# Interface edits in a minibinder against dermatopontin

The target is dermatopontin from *Aplysia californica*.

Target sequence: MLRLAFLAVCIFGLAKAYYQNDWDRPHHFQCPKGQYVTSVHSIHDNGKEDRRWELKCGGEWVTENCVWSTHANSWDSQLYFLCPNNMVVTGMDSYHNNHKEDRLFKFRCCGIGGIGKFPRNCRMTDWVNYWDGPMNFQLSKGKVITGAYSVHDNHKEDRRWRFQVCEI

Starting binder sequence: MKMDESKFRQLTMIAYMGDMDEDKEYNTGMFEFSKEDSKKFLKHFLKFYKKKGIKYKKGKQLEWELQLELIKFLLEKYKKE

In silico complex, binder last:
Amino acid sequence: MLRLAFLAVCIFGLAKAYYQNDWDRPHHFQCPKGQYVTSVHSIHDNGKEDRRWELKCGGEWVTENCVWSTHANSWDSQLYFLCPNNMVVTGMDSYHNNHKEDRLFKFRCCGIGGIGKFPRNCRMTDWVNYWDGPMNFQLSKGKVITGAYSVHDNHKEDRRWRFQVCEI
Amino acid sequence: MKMDESKFRQLTMIAYMGDMDEDKEYNTGMFEFSKEDSKKFLKHFLKFYKKKGIKYKKGKQLEWELQLELIKFLLEKYKKE
């Protein structure tokens, strides 16, 4: 009949994330048909000087008119990305270079088809992560990502991110 | 320069983030812009700042309400170029 206080730590400490890449390995993700990205999660490890990523999807009305970008950045450079043609972000791709301690990114963009659905009132977010810190960016209902802005710091060997977010 | 709306929106984003440089090329993964594109765009961008009585400052993001006005201003100026 004893026991009882030791369980509280286990309950609160055991949530797991489902990151889509291993350290130093490529990340490639696209949303299921008809969906767009609704959250972006990432962690950094100072020993690896890299990030693991998890994108989640939802919503509807995404068409099959899709395009992948080429690399949106060079090593260590700023990233300035917007989807063309009123498209929304539905995927991301990157690979890591151990010498650069950075990633090159690509983004997938798709059209939105529903009646009266198109990106509007677009705003750039504030920074969604600190250097070396986690990212846990969740979109509000009815919002989409249409672009990204990122900077690399050679001392931190990491990137900070901002996203362009629009209503649909 | 003759650009479609998507290219104008991309350069406008670089500009309102405070990162536009007349001597810089840009490759965004969707579009490529030459140094000449940057110079031409910056001329028109700075006209907006002059019209509003504000000073362009590298590294300083333009206020949200002015970003919307900037987009409208530039698209109207570049429809026919």
């Amino acid at each position: 009949m004893l026991r009882l206080a030791f369980l509280a730590v286990c309950i609160f400490g055991l949530a797991k994330a489902y990151y889509q890449n291993d350290w130093d390995r490529p990340h490639h993700f696209q949303c299921p048909k008809g969906q767009y990205v609704t959250s972006v999660h990432s962690i950094h490890d100072n020993g690896k000087e890299d990030r693991r990523w998890e994108l989640k999807c939802g919503g509807e009305w995404v068409t099959e008119n899709c395009v992948w970008s080429t690399h949106a950045n060079s090593w260590d450079s700023q990233l300035y990305f917007l989807c063309p043609n009123n498209m929304v972000v539905t995927g991301m791709d990157s690979y890591h270079n151990n010498h650069k301690e950075d990633r090159l990114f690509k983004f997938r963009c798709c059209g939105i088809g529903g009646i009266g659905k198109f990106p509007r009132n677009c705003r750039m977010t504030d920074w969604v992560n600190y250097w070396d810190g986690p990212m846990n960016f969740q979109l509000s209902k009815g919002k989409v990502i249409t672009g990204a802005y990122s900077v690399h710091d050679n001392h931190k060997e990491d990137r900070r991110w901002r996203f362009q977010v629009c209503e649909i | 320069m003759k650009m479609d709306e998507s290219k104008f929106r991309q350069l406008t984003m670089i500009a309102y983030m405070g990162d536009m440089d007349e001597d810089k090329e840009y490759n965004t993964g969707m579009f490529e812009f030459s140094k000449e594109d940057s110079k031409k765009f910056l001329k028109h961008f700075l006209k907006f700042y002059k019209k509003k009585g504000i000073k362009y400052k590298k590294g300083k993001q333009l206020e949200w309400e002015l970003q919307l006005e900037l987009i409208k201003f530039l698209l109207e100026k570049y429809k026919k170029e």

All structures and binding outcomes described here are computed predictions, and none has been measured experimentally.

## Helix 1 and the loop contacts

The first mutant combines Q10T, G29L and Q61W. In the starting design, which is the initial baseline, binder Q10 in helix 1 hydrogen-bonds to the backbone of target L82, while loop residues G29 and Q61 bond to target T70 and R162, respectively. The mutant is predicted to bind far more weakly and is discarded. It has no reliable placement on the target. Leucine may crowd the close backbone approach to target T70, but the three effects cannot be separated.

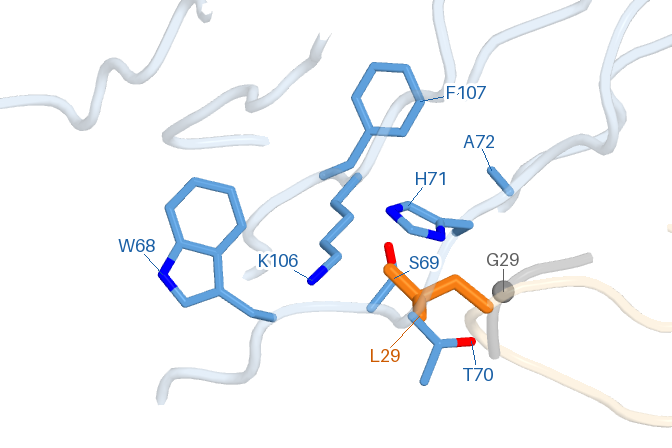
G29L laid onto the baseline pose near target S69, T70 and H71, with the old side chain gray, the new one orange and target residues blue. These views use one predicted model apiece and draw its polar contacts as dashes; the discussion ignores those that don't recur across predictions.

I14W replaces a helix 1 isoleucine that rests against target Y80. This edit is predicted to improve binding and enters the baseline. Tryptophan also meets target Y80, plausibly giving its ring a broader surface. Binder M13, M17 and M30 gain contact with target F81, Y80 and C109, respectively, although binder Q61 releases target R162 and binder W64 leaves target R123.

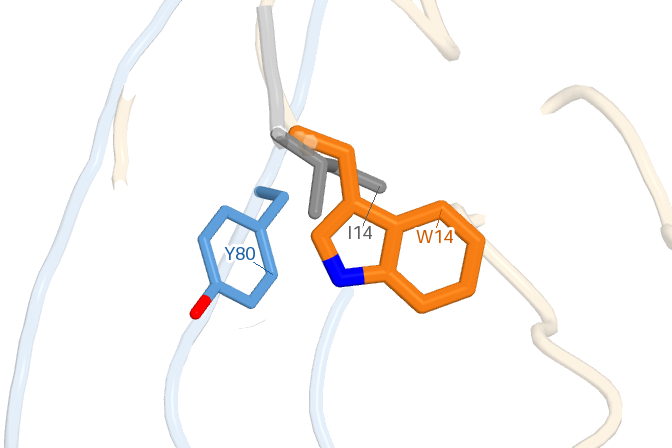
I14W beside target Y80.

F31N, E63A and Q67D alter a loop phenylalanine lying on target P84, a loop glutamate salt-bridged to target R123, and a helix 3 glutamine bonded to the backbone of target C122. Together they are predicted to impair binding severely, so the baseline stands. Binder N31 and D67 find no lasting partner, and A63 only grazes target R123. Any of these losses could contribute.

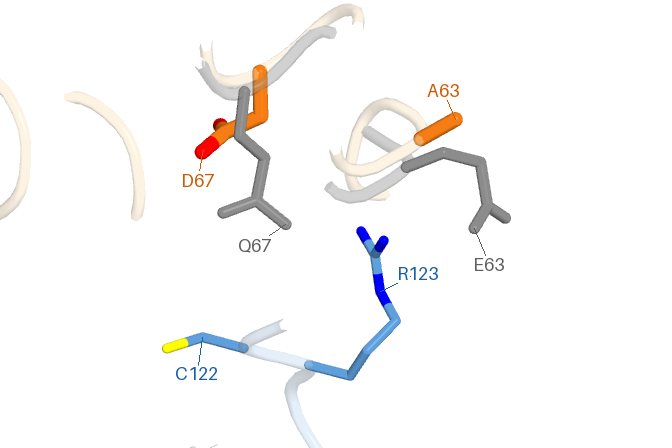
E63A and Q67D with target C122 and R123.

The next mutant carries S6T, Q10D and Q67R. Binder S6 in helix 1 touches target P84 and hydrogen-bonds to target N85, while binder Q10 and Q67 bond to the target backbone at L82 and C122. Much weaker binding is predicted, and the edits are dropped. No dependable pose emerges. Aspartate lacks glutamine's ability to donate a hydrogen bond, which may matter at position 10, though the other edits could also be responsible.

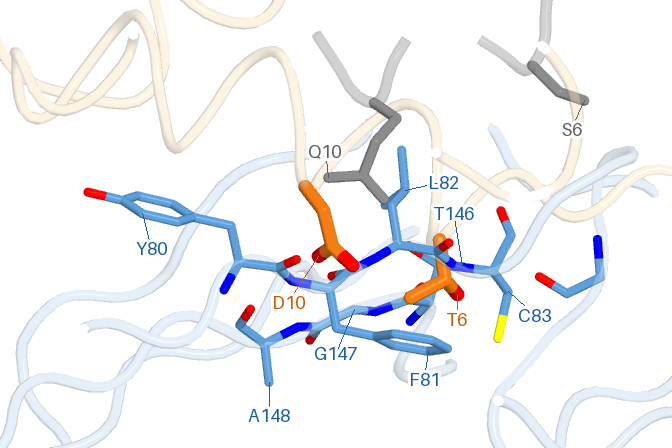
S6T and Q10D laid onto the baseline pose near target Y80, F81 and L82.

Q10H alone replaces the glutamine bonded to the backbone of target L82. The mutant is predicted to bind far more weakly and is not kept. Histidine retains that bond and lies against target L82, but binder M13, M30 and Q61 lose their respective contacts with target F81, V67 and Q164. Accommodating the rigid ring may shift the rest of the binder.

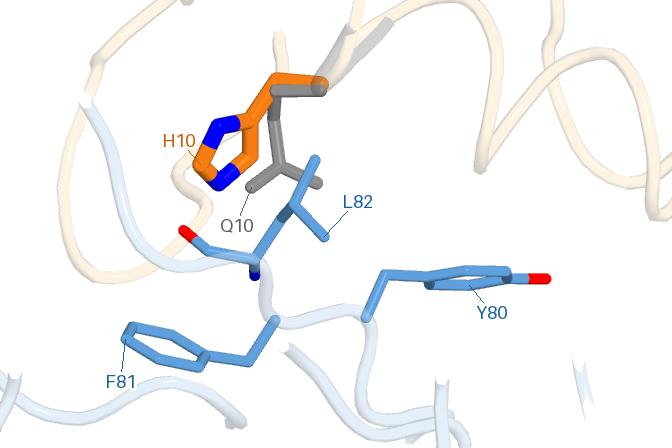
Q10H with target Y80, F81 and L82.

## The surface around target Y80 and L82

M17P, D19A and W64E come together. Binder M17 in helix 1 sits against target Y80 and Y149, loop residue D19 hydrogen-bonds to target Y80, and W64 in helix 3 covers target R120, N121 and C122. The combination is predicted to impair binding greatly and is set aside. Its position on the target is uncertain. Proline may distort the helix, alanine has no side-chain hydrogen bond to offer, and glutamate lacks tryptophan's flat face, so several causes are plausible.

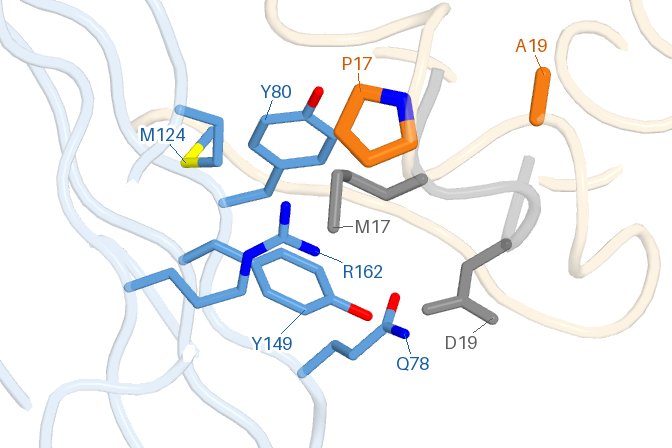
M17P and D19A with target Q78, Y80 and Y149.

M13L changes a helix 1 methionine touching target Y80, F81, L82 and M124, and the accompanying F31Y changes the loop ring on target P84. The pair is predicted to bind more tightly and becomes the baseline. Binder L13 keeps target L82 and M124, Y31 stays on target P84, and the backbone of binder G59 gains a bond to target R162. The less flexible leucine may seat the helix better, but neither edit can be credited alone.

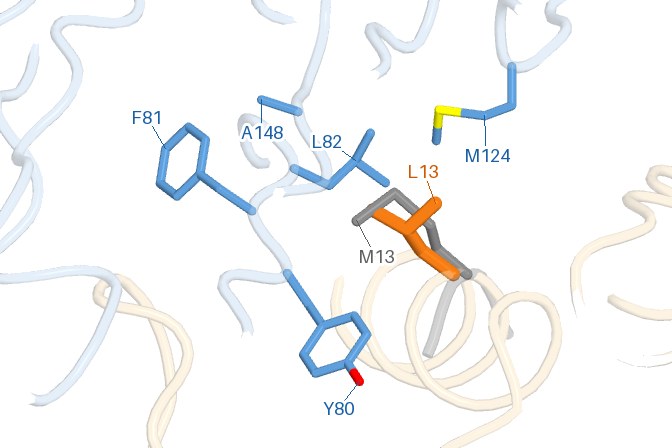
M13L among target Y80, F81, L82 and M124.

Q10H recurs on this baseline, where the glutamine bonds to the target backbone at Y80 and L82 and touches target F81 and L82. The edit is predicted to impair binding, and glutamine stays. Histidine contacts only target L82, and binder Q61 again loses target Q164. The ring probably cannot reproduce the bonding geometry of the amide.

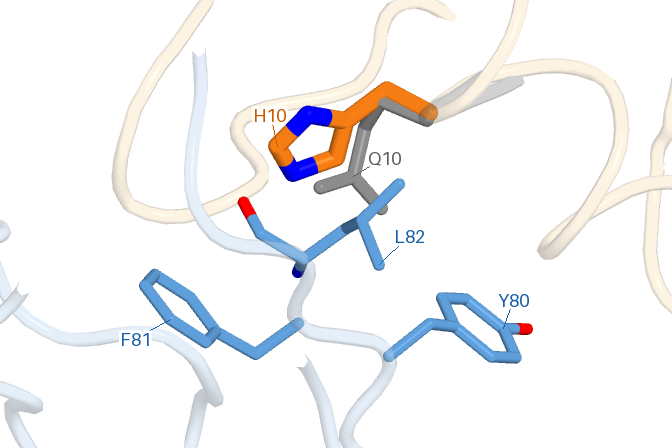
Q10H in the binder carrying L13 and Y31, beside target Y80, F81 and L82.

Another mutant combines R9K, W14I and E32Q. In helix 1, binder R9 brushes target L82 and W14 lies on target Y80, while loop residue E32 has no stable target partner. These edits are predicted to improve binding, and all are carried forward. Binder K9 hydrogen-bonds to target N86, the restored I14 still meets target Y80, and Q32 remains unengaged. The lysine bond is a plausible source of the gain, and the result does not show that isoleucine itself outperforms tryptophan.

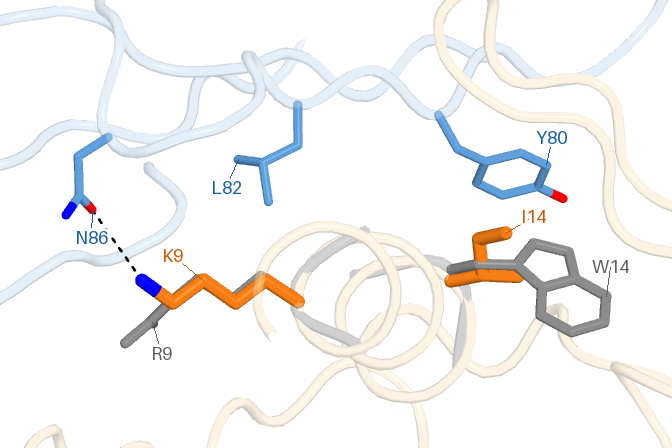
R9K and W14I with target Y80, L82 and N86.

## The patches at target Y80 and R120 to M124

Y26A, T28W and W64D affect both patches. In the binder loop, Y26 leans on target Y80 and T28 lightly touches target H71, A72, Y80 and F81, while W64 in helix 3 spans target R120 to C122. Binding is predicted to be far weaker, leaving the baseline unchanged. The mutant cannot be placed with confidence. Removing two aromatic side chains may cost packing, and the added tryptophan may not fit.

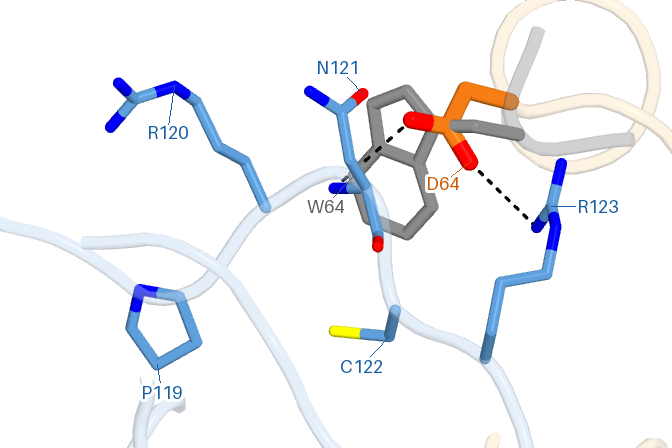
W64D beside target R120, N121 and C122.

M17L replaces the helix 1 methionine that contacts target M124 and Y149. Predicted binding is about the same, and methionine is retained. Leucine touches target Y80 and Y149, suggesting that either medium-sized hydrophobic side chain can occupy this site.

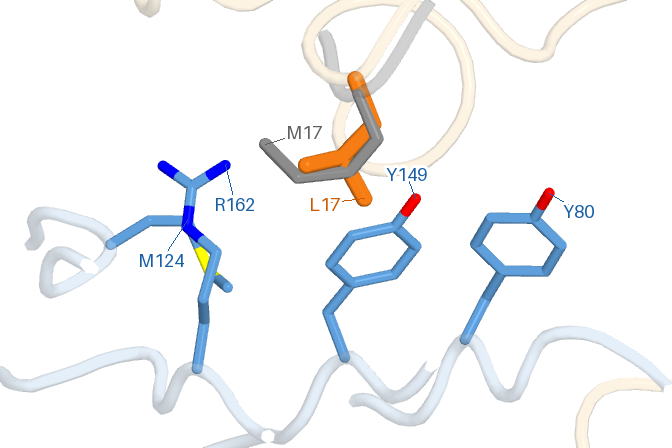
M17L among target Y80, M124 and Y149.

E63L changes a loop glutamate that has no persistent target contact in this baseline. The mutant is predicted to bind about as tightly and is not adopted. Leucine is likewise unengaged, so the earlier salt bridge to target R123 appears unnecessary in this setting.

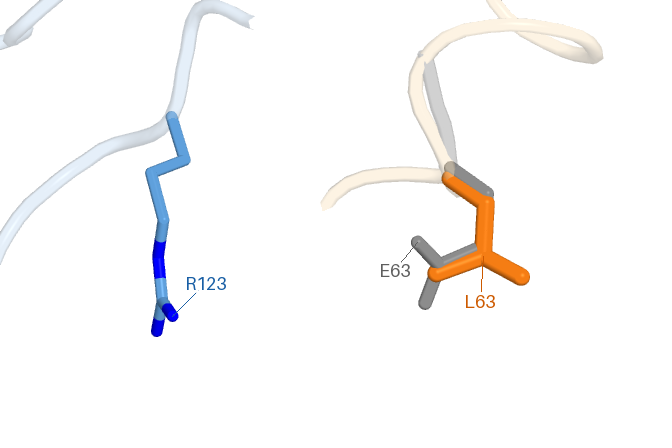
E63L near target R123.

## The loop beside target T70

N27S and Y31F edit two loop residues with only glancing contacts, N27 at target T70, H71 and A72, and Y31 at target P84. The pair is predicted to impair binding sharply and is discarded. No trustworthy pose results, and the old contacts do not explain the loss, particularly as earlier baselines carry F31.

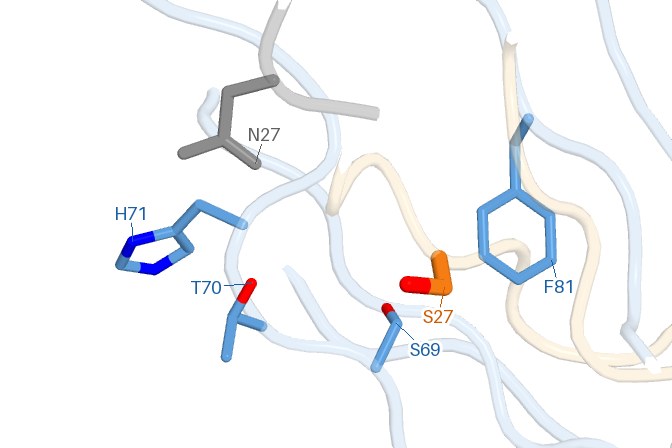
N27S laid onto the baseline pose near target S69, T70 and H71.

D19E is paired with G29A. Binder D19 hydrogen-bonds to target Y80 and Y149, and the backbone of binder G29 bonds to target T70. This mutant is predicted to bind much more weakly, so neither edit is kept. Binder E19 touches target Q78 and Y80 and still bonds to target Y149, but the bond to Y80 is gone. Binder A29 preserves the bonding to target T70 and adds contact with target A72 and F81. The longer acid or the extra methyl may displace the binder, which also loses contacts at Q10, M17 and M30.

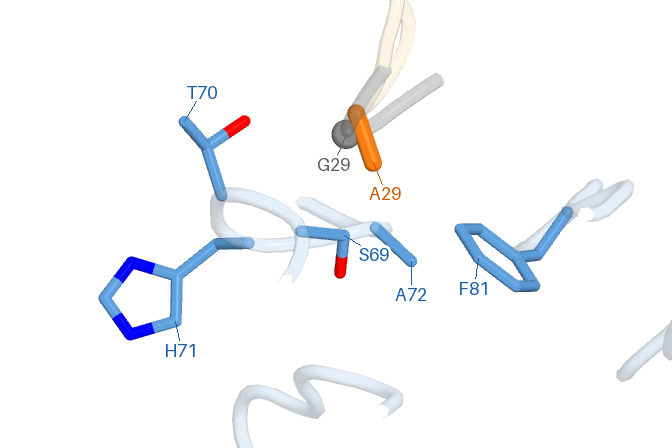
G29A with target T70, A72 and F81.

## Contacts along target Y80 to N86

K9N replaces the helix 1 lysine that hydrogen-bonds to target N86. The edit is predicted to impair binding strongly, and lysine stays. Asparagine merely skims target L82, and binder Q61 trades its contacts with target R123, M124 and Q164 for a bond to target R162. Asparagine seems too short to reach target N86. Since arginine serves in earlier baselines without that bond, the lost charge may also matter.

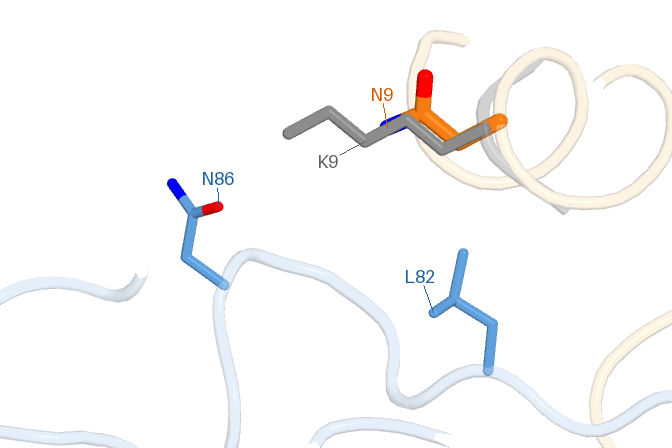
K9N with target L82 and N86.

Q10N shortens the helix 1 side chain that bonds to the target backbone at Y80 and L82. The mutant is predicted to bind far more weakly and is dropped. It has no well-defined pose. Because the amide is preserved and only a methylene is removed, reach is the likely requirement.

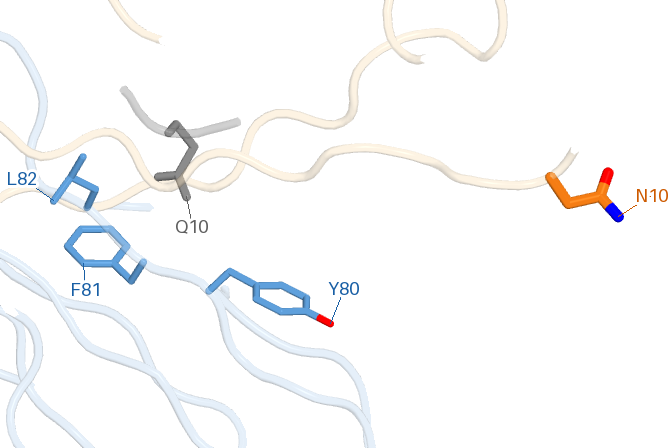
Q10N laid onto the baseline pose beside target Y80, F81 and L82.

M30I changes the loop methionine nestled against target S69, F81, P84 and C109. Little change in binding is predicted, and the baseline keeps methionine. Isoleucine holds target S69, F81 and P84 but not C109, suggesting that the shared hydrophobic packing is sufficient.

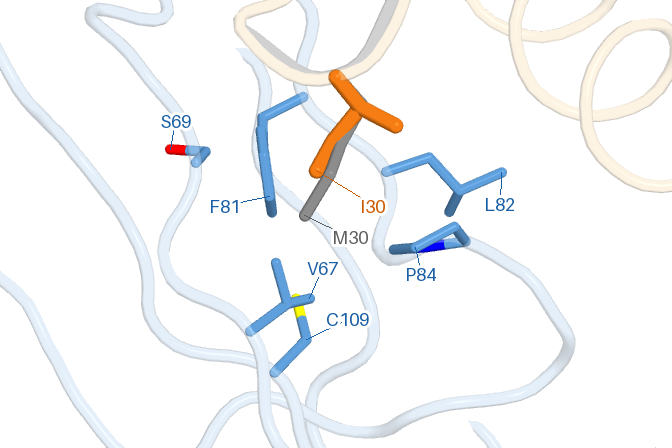
M30I among target S69, F81, P84 and C109.

## The whole interface

The best design carries R9K, M13L, F31Y and E32Q, with position 14 back at isoleucine. It is predicted to bind far more tightly than the starting design, and its interface is modelled with confidence.

Final binder sequence: MKMDESKFKQLTLIAYMGDMDEDKEYNTGMYQFSKEDSKKFLKHFLKFYKKKGIKYKKGKQLEWELQLELIKFLLEKYKKE

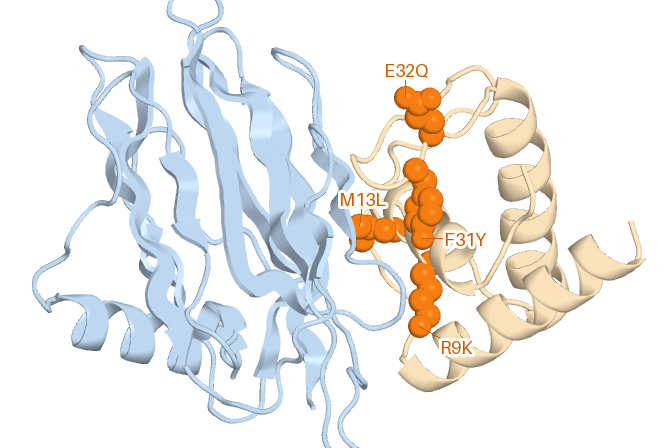
The final complex, with the target pale blue, the binder pale orange and side chains that differ from the start as orange spheres.

The predictions favor a binder that combines hydrogen bonds to the target backbone with hydrophobic cover nearby. The clearest preference is glutamine at binder position 10, reaching the backbone of target Y80 and L82. Lysine at position 9, bonded to target N86, is strongly preferred over asparagine. Binder S6, G29, Q61 and Q67 also bond to the target backbone, and D19 links target Y80 and Y149, although these positions are edited only in combinations.

For packing, the predictions favor hydrophobic side chains at binder positions 13, 14 and 17 against target Y80, M124 and Y149, and at position 30 against target F81 and P84. These sites allow some variety: isoleucine or tryptophan at 14, methionine or leucine at 17, and methionine or isoleucine at 30. Aromatic residues at binder positions 26, 31 and 64 appear worth keeping, on the evidence of combined edits, while position 63 accepts glutamate or leucine.

The predictions argue against histidine or a shorter side chain at binder position 10, and against asparagine at 9. With less certainty about the individual cause, they also disfavor proline in helix 1, a side chain at G29, a change of length at D19, acids in place of W64 or Q67, and N27S paired with Y31F.